The target was the head-tail connector protein from Sphingomonas.

Target sequence: MTELVALSDIKNDLGLDPGATDQDARIKRLIKAARRSVEKRIGYSVVGDEPTIPVDDIDVVRQAICLIVATWFALPEGVSVDGRAGSAELPLGVSWLLDPVAKWAED

Starting minibinder sequence: STKATATILERMIARLKEEIKERPKLKPKLEPLIKSAEKLLEEIKKAKSEEEENKVFLSIVPILISLDKIYEEAKNQ

In silico complex, binder last:
């Protein structure tokens, strides 16, 4: 399964050296956690064989995931969010950004 | 991308203005964030390199952190 946001994209966004791999495992965990949280918030899937997200929303959702990862990465390293799949603790500003994308699923 | 970043900033600004209408007491705390986001929106429209775009993108992070802090404090009041 391939994430909507690549590790290399996040490292570029954060200004990290592509060859410096000491944060790769942490960033990969953050990407997965952010994607799972976004999917829960909006009610669509963004990965897999047949993602259900509307095509017009993909770019905004990609950037939302990047913002979540960047925000969580800025927290002290001892703060873990990698176990919070489906958490409602998205940054409030990202949650607002996702309101128009949300399916308003009753599940 | 420059387009997605601009969209994010535009939506954030619009929502912050709506929040002030609904909770006028937050205006002194939210209005500086609106001004910061408007500055970033201007900067992203002028960005000509990936480095400039990334600078603007990363500057959104402090705004998000401040916003969470403002609303957490408002809960306790």
């Amino acid at each position: 399964m391939t994430e909507l946001v690549a590790l290399s994209d996040i490292k570029n966004d954060l200004g990290l050296d592509p060859g410096a791999t000491d944060q790769d495992a942490r960033i990969k965990r953050l990407i997965k956690a952010a994607r799972r949280s976004v999917e829960k918030r909006i009610g669509y899937s963004v990965v897999g064989d047949e993602p259900t997200i509307p095509v017009d929303d993909i770019d905004v959702v990609r950037q939302a995931i990047c913002l979540i990862v960047a925000t969580w990465f800025a927290l002290p390293e001892g703060v873990s969010v990698d176990g919070r799949a489906g958490s409602a603790e998205l940054p409030l500003g990202v949650s607002w950004l996702l309101d128009p994308v949300a399916k308003w699923a009753e599940d | 991308s420059t387009k997605a970043t601009a969209t994010i900033l535009e939506r954030m600004i619009a929502r912050l203005k709506e929040e002030i209408k609904e909770r006028p007491k937050l205006k002194p705390k939210l209005e500086p964030l609106i001004k910061s986001a408007e500055k970033l929106l201007e900067e992203i429209k002028k960005a000509k390199s990936e480095e400039e775009e990334n600078k603007v993108f990363l500057s959104i992070v402090p705004i998000l952190i401040s916003l969470d802090k403002i609303y957490e404090e408002a809960k306790n009041q």

All structures and binding outcomes described here were computed, and none was measured.

## Mutant 1: position 15

R15->L, in the binder's first helix, was predicted to weaken binding. The arginine had rested against target W96 and formed a salt bridge with target D99. Leucine kept the tryptophan contact and reached target L97, while binder D68 picked up target P91. The added packing apparently could not make up for the lost charge pair, so R15 stayed.

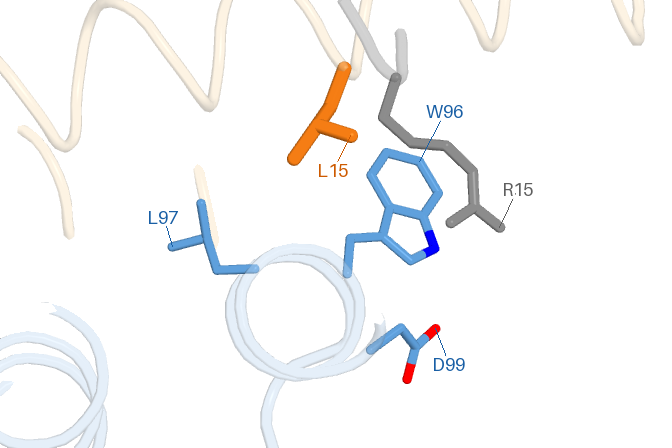
R15->L is shown with target W96, L97 and D99, with the old side chain gray, the new one orange and target residues blue. Only one of the repeated predictions is pictured each time, with dashes for its possible hydrogen bonds; the description keeps to bonds found in a majority of the models.

## Mutant 2: position 19

E19->R, further along the same helix, left predicted binding about the same. Both side chains lay against target W96, probably through their aliphatic stems, which would explain why reversing the charge mattered little. Binder R15 gained a hydrogen bond to the W96 backbone and binder L58 met target D13, but binder L16 lost touch with W96. The parent sequence was retained.

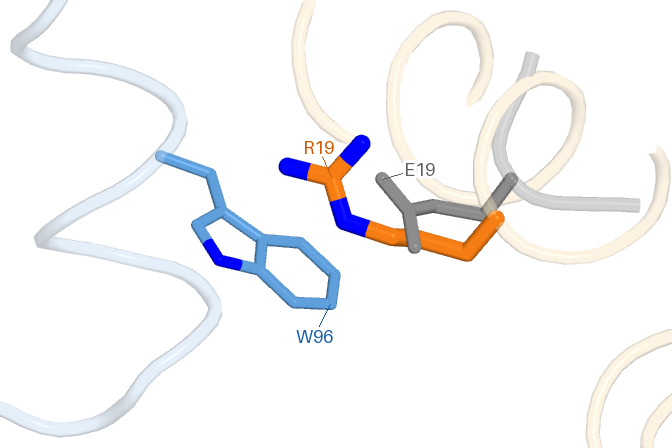
E19->R is shown beside target W96.

## Mutant 3: positions 5, 68 and 71

The combination of T5->S, D68->M and Y71->I underperformed in silico. Serine preserved the hydrogen bond to target Q63. In the binder's third helix, methionine traded a hydrogen bond with the target L92 backbone for contact with target L75 and P91. Isoleucine still touched L92 but, unlike tyrosine, missed target W96. Either loss could have contributed, as could others nearby, including the bond from binder E50 to target N12. None of the replacements was kept.

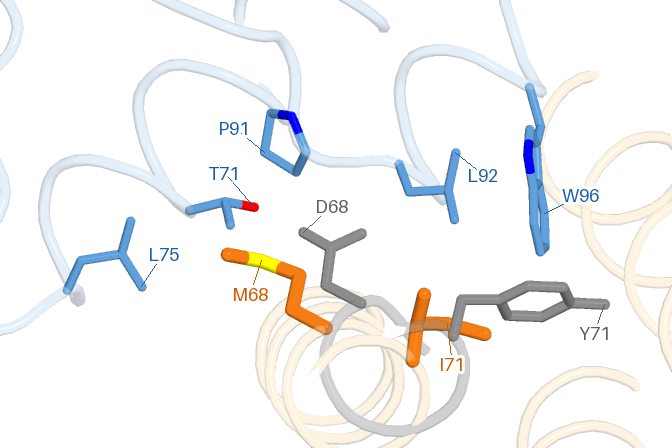
D68->M and Y71->I are shown with target T71, L75, P91, L92 and W96.

## Mutant 4: positions 57 and 67

Together, F57->L and L67->I were predicted to strengthen binding. Both lay in the third helix. The phenylalanine had touched target D13, C66 and L67, whereas the smaller leucine touched target Q63 and L67. Binder I67 kept its predecessor's partners, target L92 and W96, and binder R11 gained target P100. The hydrophobic surfaces may have fitted more closely, but neither replacement could be credited alone. This mutant became the parent sequence.

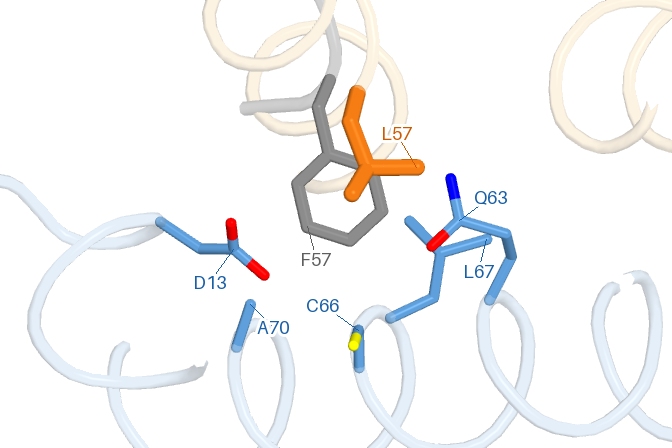
F57->L is shown among target D13, Q63, C66, L67 and A70.

## Mutant 5: position 71

Y71->P underperformed the new parent sequence in silico. Proline retained contact with target L92 but lost target W96, although binder I67 gained target G93. Removing the aromatic ring probably cost useful packing, and proline, which lacks a backbone NH, may also have disturbed the helix. Y71 remained.

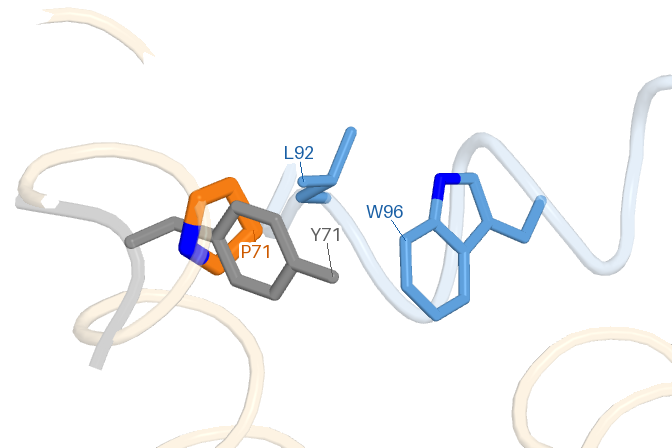
Y71->P is shown with target L92 and W96.

## Mutant 6: position 19

Weaker binding was predicted for E19->F, and it was discarded. Phenylalanine touched target W96 just as glutamate had, but binder Y71 lost its own contact with that tryptophan. Since flexible arginine had been tolerated here, the rigid ring may have interfered with the way other side chains gathered around W96.

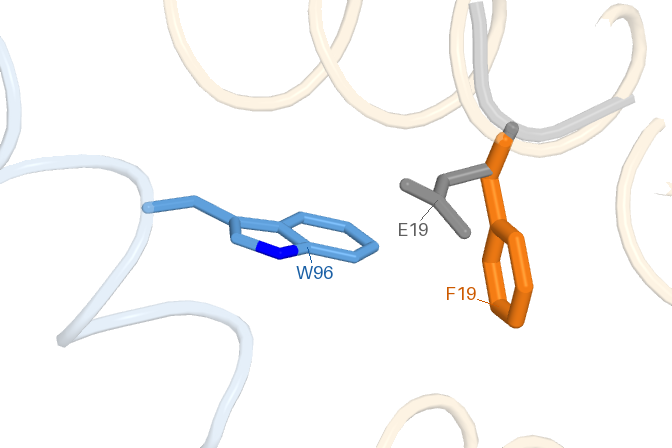
E19->F is shown next to target W96.

## Mutant 7: position 60

I60->V made no clear difference in silico. Valine, one carbon smaller, maintained the third helix's contact with target L67, suggesting that either branched hydrophobic residue could serve here. The parent sequence kept I60.

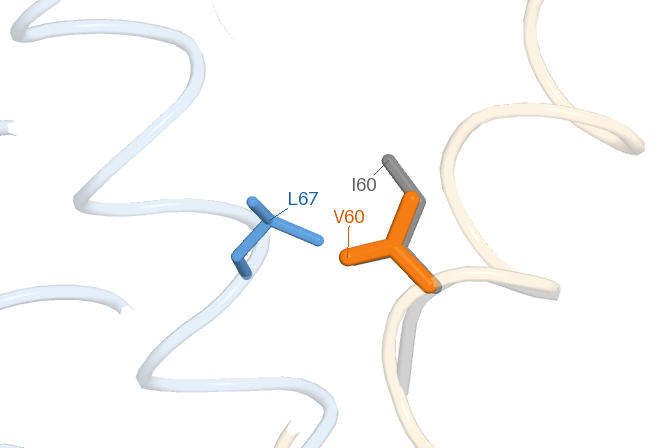
I60->V is shown against target L67.

## Mutant 8: positions 3, 57 and 62

A mutant carrying K3->E, L57->F and P62->E outperformed the parent sequence in silico and replaced it. The restored phenylalanine gave up target Q63 but spread across target D13, C66, L67 and A70. Binder L58 and V61 lost contact with target L14 and T71, respectively.

Binder positions 3 and 62 had no stable target contact before or after. Removing proline may have steadied the third helix, and the broader reach of F57 may have helped, but these effects were not separated. The reversal also showed that leucine at position 57 was not needed for a favorable prediction.

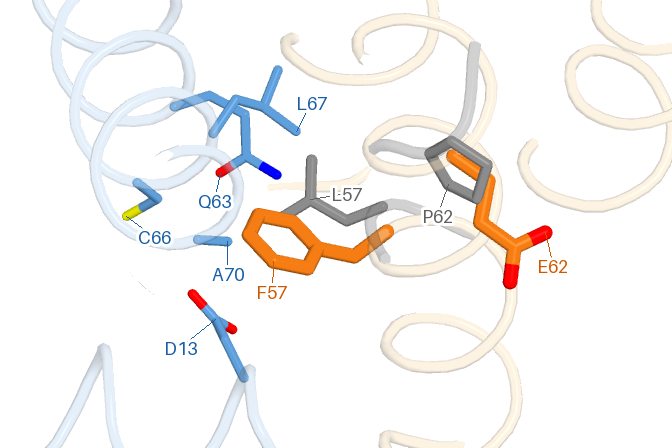
L57->F and P62->E are shown with target D13, Q63, C66, L67 and A70.

## Mutant 9: positions 60 and 71

Pairing I60->M with Y71->V was predicted to weaken binding. Methionine preserved the contact with target L67, while valine held target L92 but fell short of W96. This repeated the pattern of isoleucine and proline at binder position 71, making the missing ring the likelier cause, though methionine was not tested alone. Both replacements were dropped.

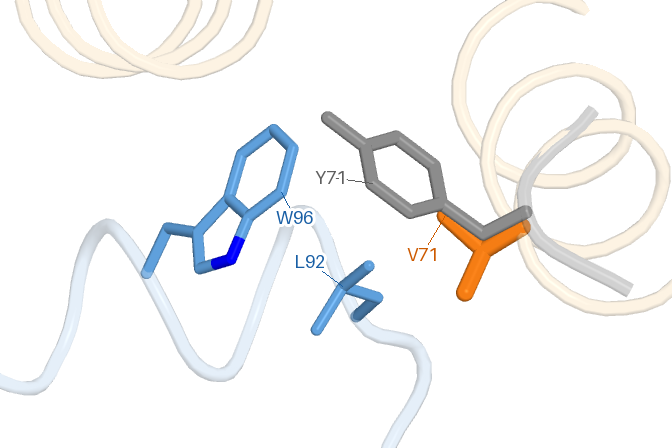
Y71->V is shown with target L92 and W96.

## Mutant 10: position 4

A4->I, near the start of the first helix, was predicted to strengthen binding. In the parent sequence, alanine had touched target D59 and V60, whereas isoleucine lay against D59 and Q63. Binder V61 regained target T71. Meanwhile, binder T5 lost its hydrogen bond to Q63, and binder T7 and R11 lost target V60 and P100, respectively. The larger side chain probably packed well enough against the target helix to outweigh those losses. I4 entered the parent sequence.

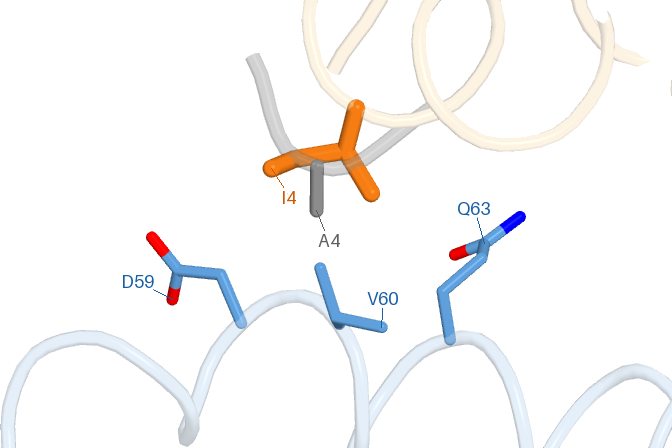
A4->I is shown with target D59, V60 and Q63.

## Mutant 11: positions 15, 54 and 75

R15->F, N54->E and K75->R together underperformed by a wide margin in silico and were rejected. Phenylalanine kept target W96 but, like leucine earlier, could not form the salt bridge with target D99. Binder R11 and M12 met W96 as binder L16 and E19 left it.

In the third helix, glutamate bonded to the backbone of target G15 instead of N12, and binder E50 also lost N12. Binder position 75 had no steady target contact with either residue. Disruption at both polar sites was a plausible explanation.

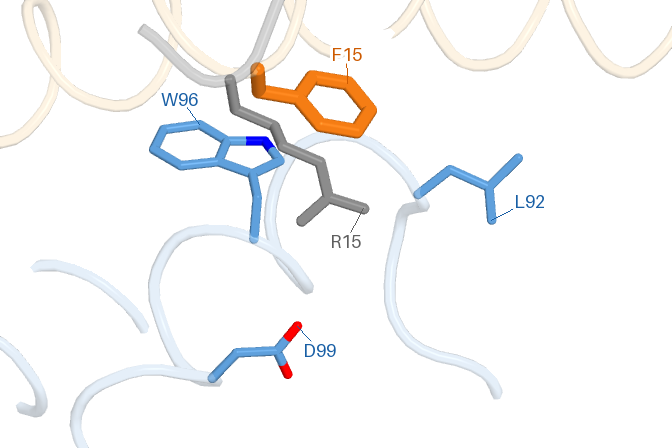
R15->F is shown with target L92, W96 and D99.

## Mutant 12: positions 50, 54 and 71

Predicted binding was essentially unchanged by E50->K, N54->R and Y71->F, so the parent sequence stood. Lysine made no lasting target contact and arginine lay against target D13 and G15, leaving both hydrogen bonds to target N12 broken. Those bonds therefore seemed dispensable in this combination. Phenylalanine preserved contact with target L92 and W96, suggesting that the ring of binder Y71 mattered more than its hydroxyl.

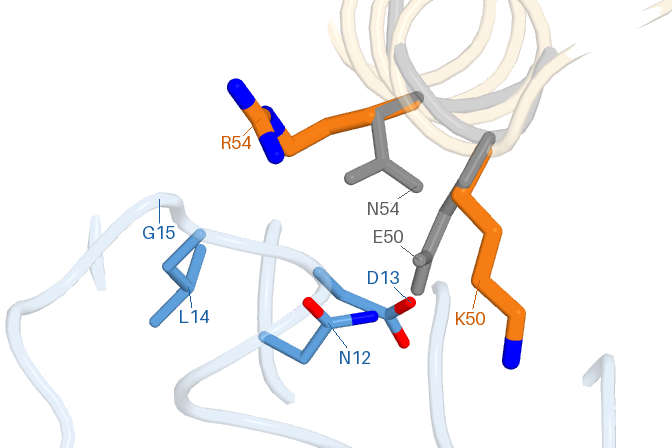
N54->R and E50->K are shown with target N12, D13, L14 and G15.

## Mutant 13: positions 57 and 71

Much weaker binding was predicted for F57->Y with Y71->V. Tyrosine kept all the phenylalanine's partners and added a hydrogen bond to the backbone of target C66, while valine again lost target W96. The new bond did not rescue the mutant. Placing a hydroxyl in a largely nonpolar site may have carried its own cost, but that could not be separated from the effect of valine. Neither replacement was adopted.

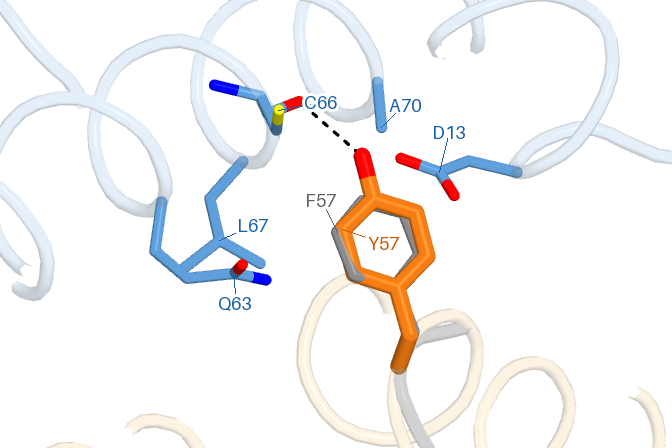
F57->Y is shown among target D13, Q63, C66, L67 and A70.

## Mutant 14: positions 8 and 58

With I8->L and L58->A, the binder performed about as well as the parent sequence in silico. In the first helix, leucine kept target Q63 and L97 but lost target L67, and binder R11 regained target P100. Binder L58 had only grazed target D13 and L14, so losing that contact to alanine probably cost little. The parent sequence was left as it was.

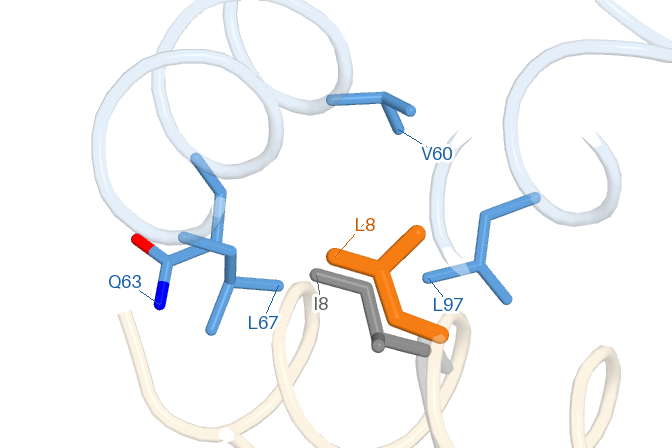
I8->L is shown with target V60, Q63, L67 and L97.

## Mutant 15: positions 54, 64 and 68

N54->D, L64->Q and D68->E were jointly predicted to weaken binding greatly and were not retained. Aspartate replaced the hydrogen bond to target N12 with a negative charge close to target D13. Binder L64 had nestled against target L67, G93 and V94, but polar glutamine kept only G93, and binder V61 and I67 lost target T71 and L92, respectively. Glutamate preserved the bond to the L92 backbone and added target P91. Charge repulsion and poorer hydrophobic packing were thus the likelier causes.

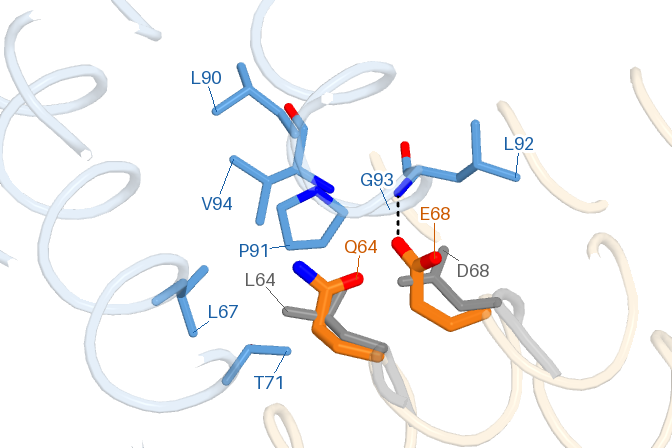
L64->Q and D68->E are shown with target L67, T71, L90, P91, L92, G93 and V94.

## Mutant 16: position 68

On its own, D68->I underperformed in silico. Isoleucine touched P91 in a target loop but could not accept the hydrogen bond that aspartate had received from the target L92 backbone. Methionine had made a similar exchange in mutant 3. A polar partner for this backbone appeared more valuable than extra hydrophobic contact, and D68 stayed.

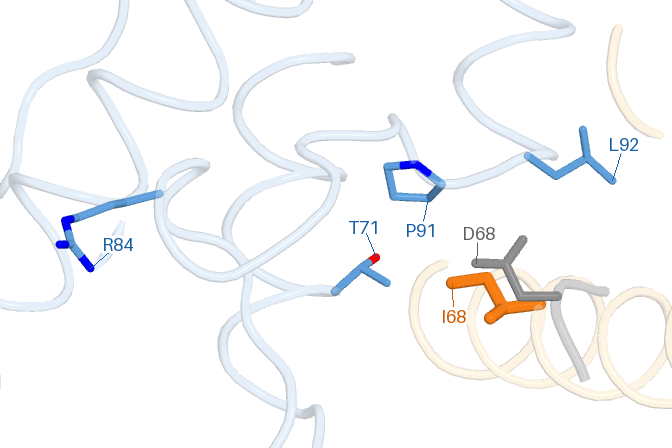
D68->I is shown with target T71, R84, P91 and L92.

## Mutant 17: positions 16 and 64

The mutant combining L16->F and L64->A fell far below the parent sequence in silico and was set aside. Phenylalanine maintained the first helix's contact with target W96. Alanine, however, lost target L67, G93 and V94 and only brushed target T71. An unfilled space in the middle of the interface was the likelier explanation, although the added bulk at binder position 16 could also have contributed.

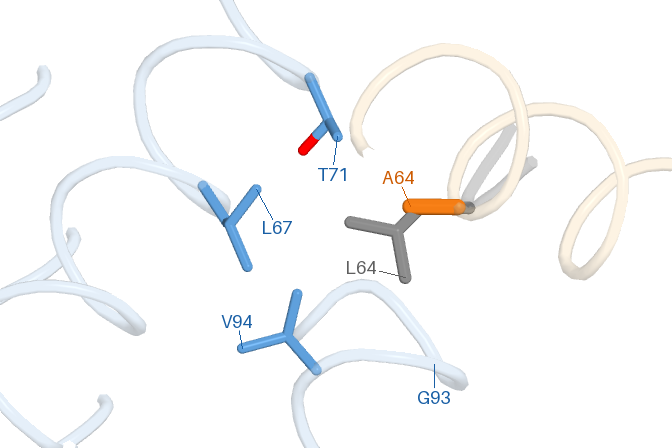
L64->A is shown with target L67, T71, G93 and V94.

## Mutant 18: positions 4 and 64

A large loss in predicted binding followed I4->W and L64->T. Tryptophan kept target D59 and Q63 and added V60, while binder I8 lost target L67. Threonine touched target P91 but none of the leucine's former partners. As with glutamine and alanine, the hydrophobic site seemed poorly filled, although tryptophan's share of the loss was unknown. The parent sequence was kept.

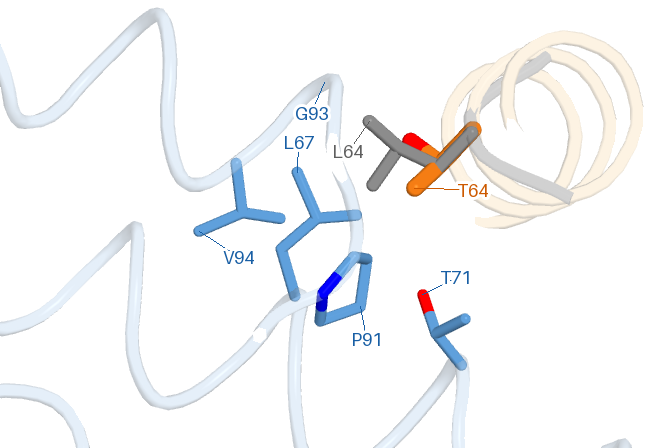
L64->T is shown with target L67, T71, P91, G93 and V94.

## Mutant 19: positions 11 and 54

R11->Y combined with N54->D was predicted to weaken binding, and neither was carried forward. Tyrosine retained the arginine's contact with target L97, added target W96 and P100, and bonded to the W96 backbone. Aspartate again sat close to target D13, and both binder positions 50 and 54 lost their bonds to target N12. Because losing those bonds had been tolerated in mutant 12, repulsion was the more plausible cause. Whether tyrosine helped by itself remained unresolved.

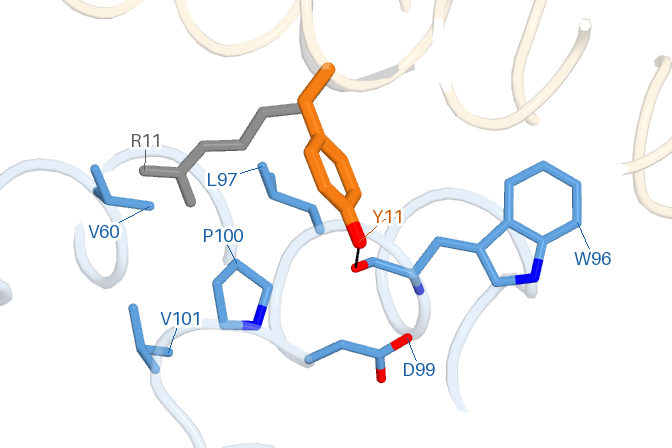
R11->Y is shown with target V60, W96, L97, D99, P100 and V101.

## What the predictions favored

Mutant 10 was the best design overall. It carried K3->E, A4->I, P62->E and L67->I, had a confidently modelled interface, and far outperformed the starting binder in silico.

Final sequence: STEITATILERMIARLKEEIKERPKLKPKLEPLIKSAEKLLEEIKKAKSEEEENKVFLSIVEILISIDKIYEEAKNQ

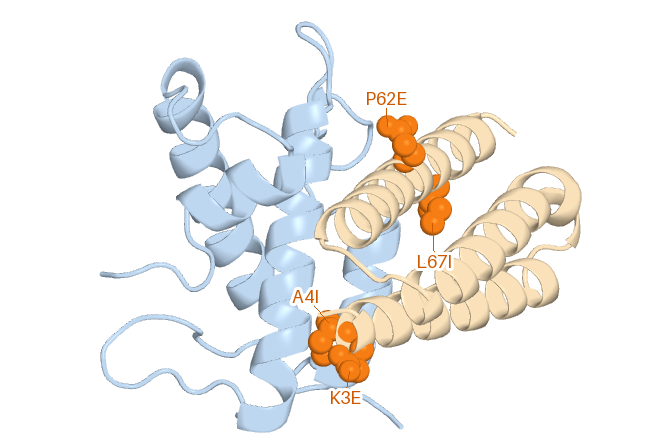
The final complex is shown with the target pale blue, the binder pale orange and the side chains that differ from the start as orange spheres.

The predictions favored a hydrophobic face built from the binder's first and third helices. Binder L64 filled the site between target L67, G93 and V94, flanked by binder F57, I60 and V61. Binder I67 and an aromatic ring at position 71 covered target L92 and W96. On the first helix, isoleucine at position 4 suited target D59 and Q63, while an aliphatic residue at position 8 met target Q63 and L97.

Around this face, the predictions favored binder R15 paired with target D99, a hydrogen-bond acceptor at position 68 for the target L92 backbone, and a flexible side chain at position 19 beside target W96. Binder positions 50 and 58 appeared more forgiving.

The replacements to avoid, judging partly from combined mutants, were small or polar residues at binder position 64, nonaromatic residues at 71, acidic residues at 54 near target D13, and hydrophobic residues that sacrificed the polar contacts at 15 and 68.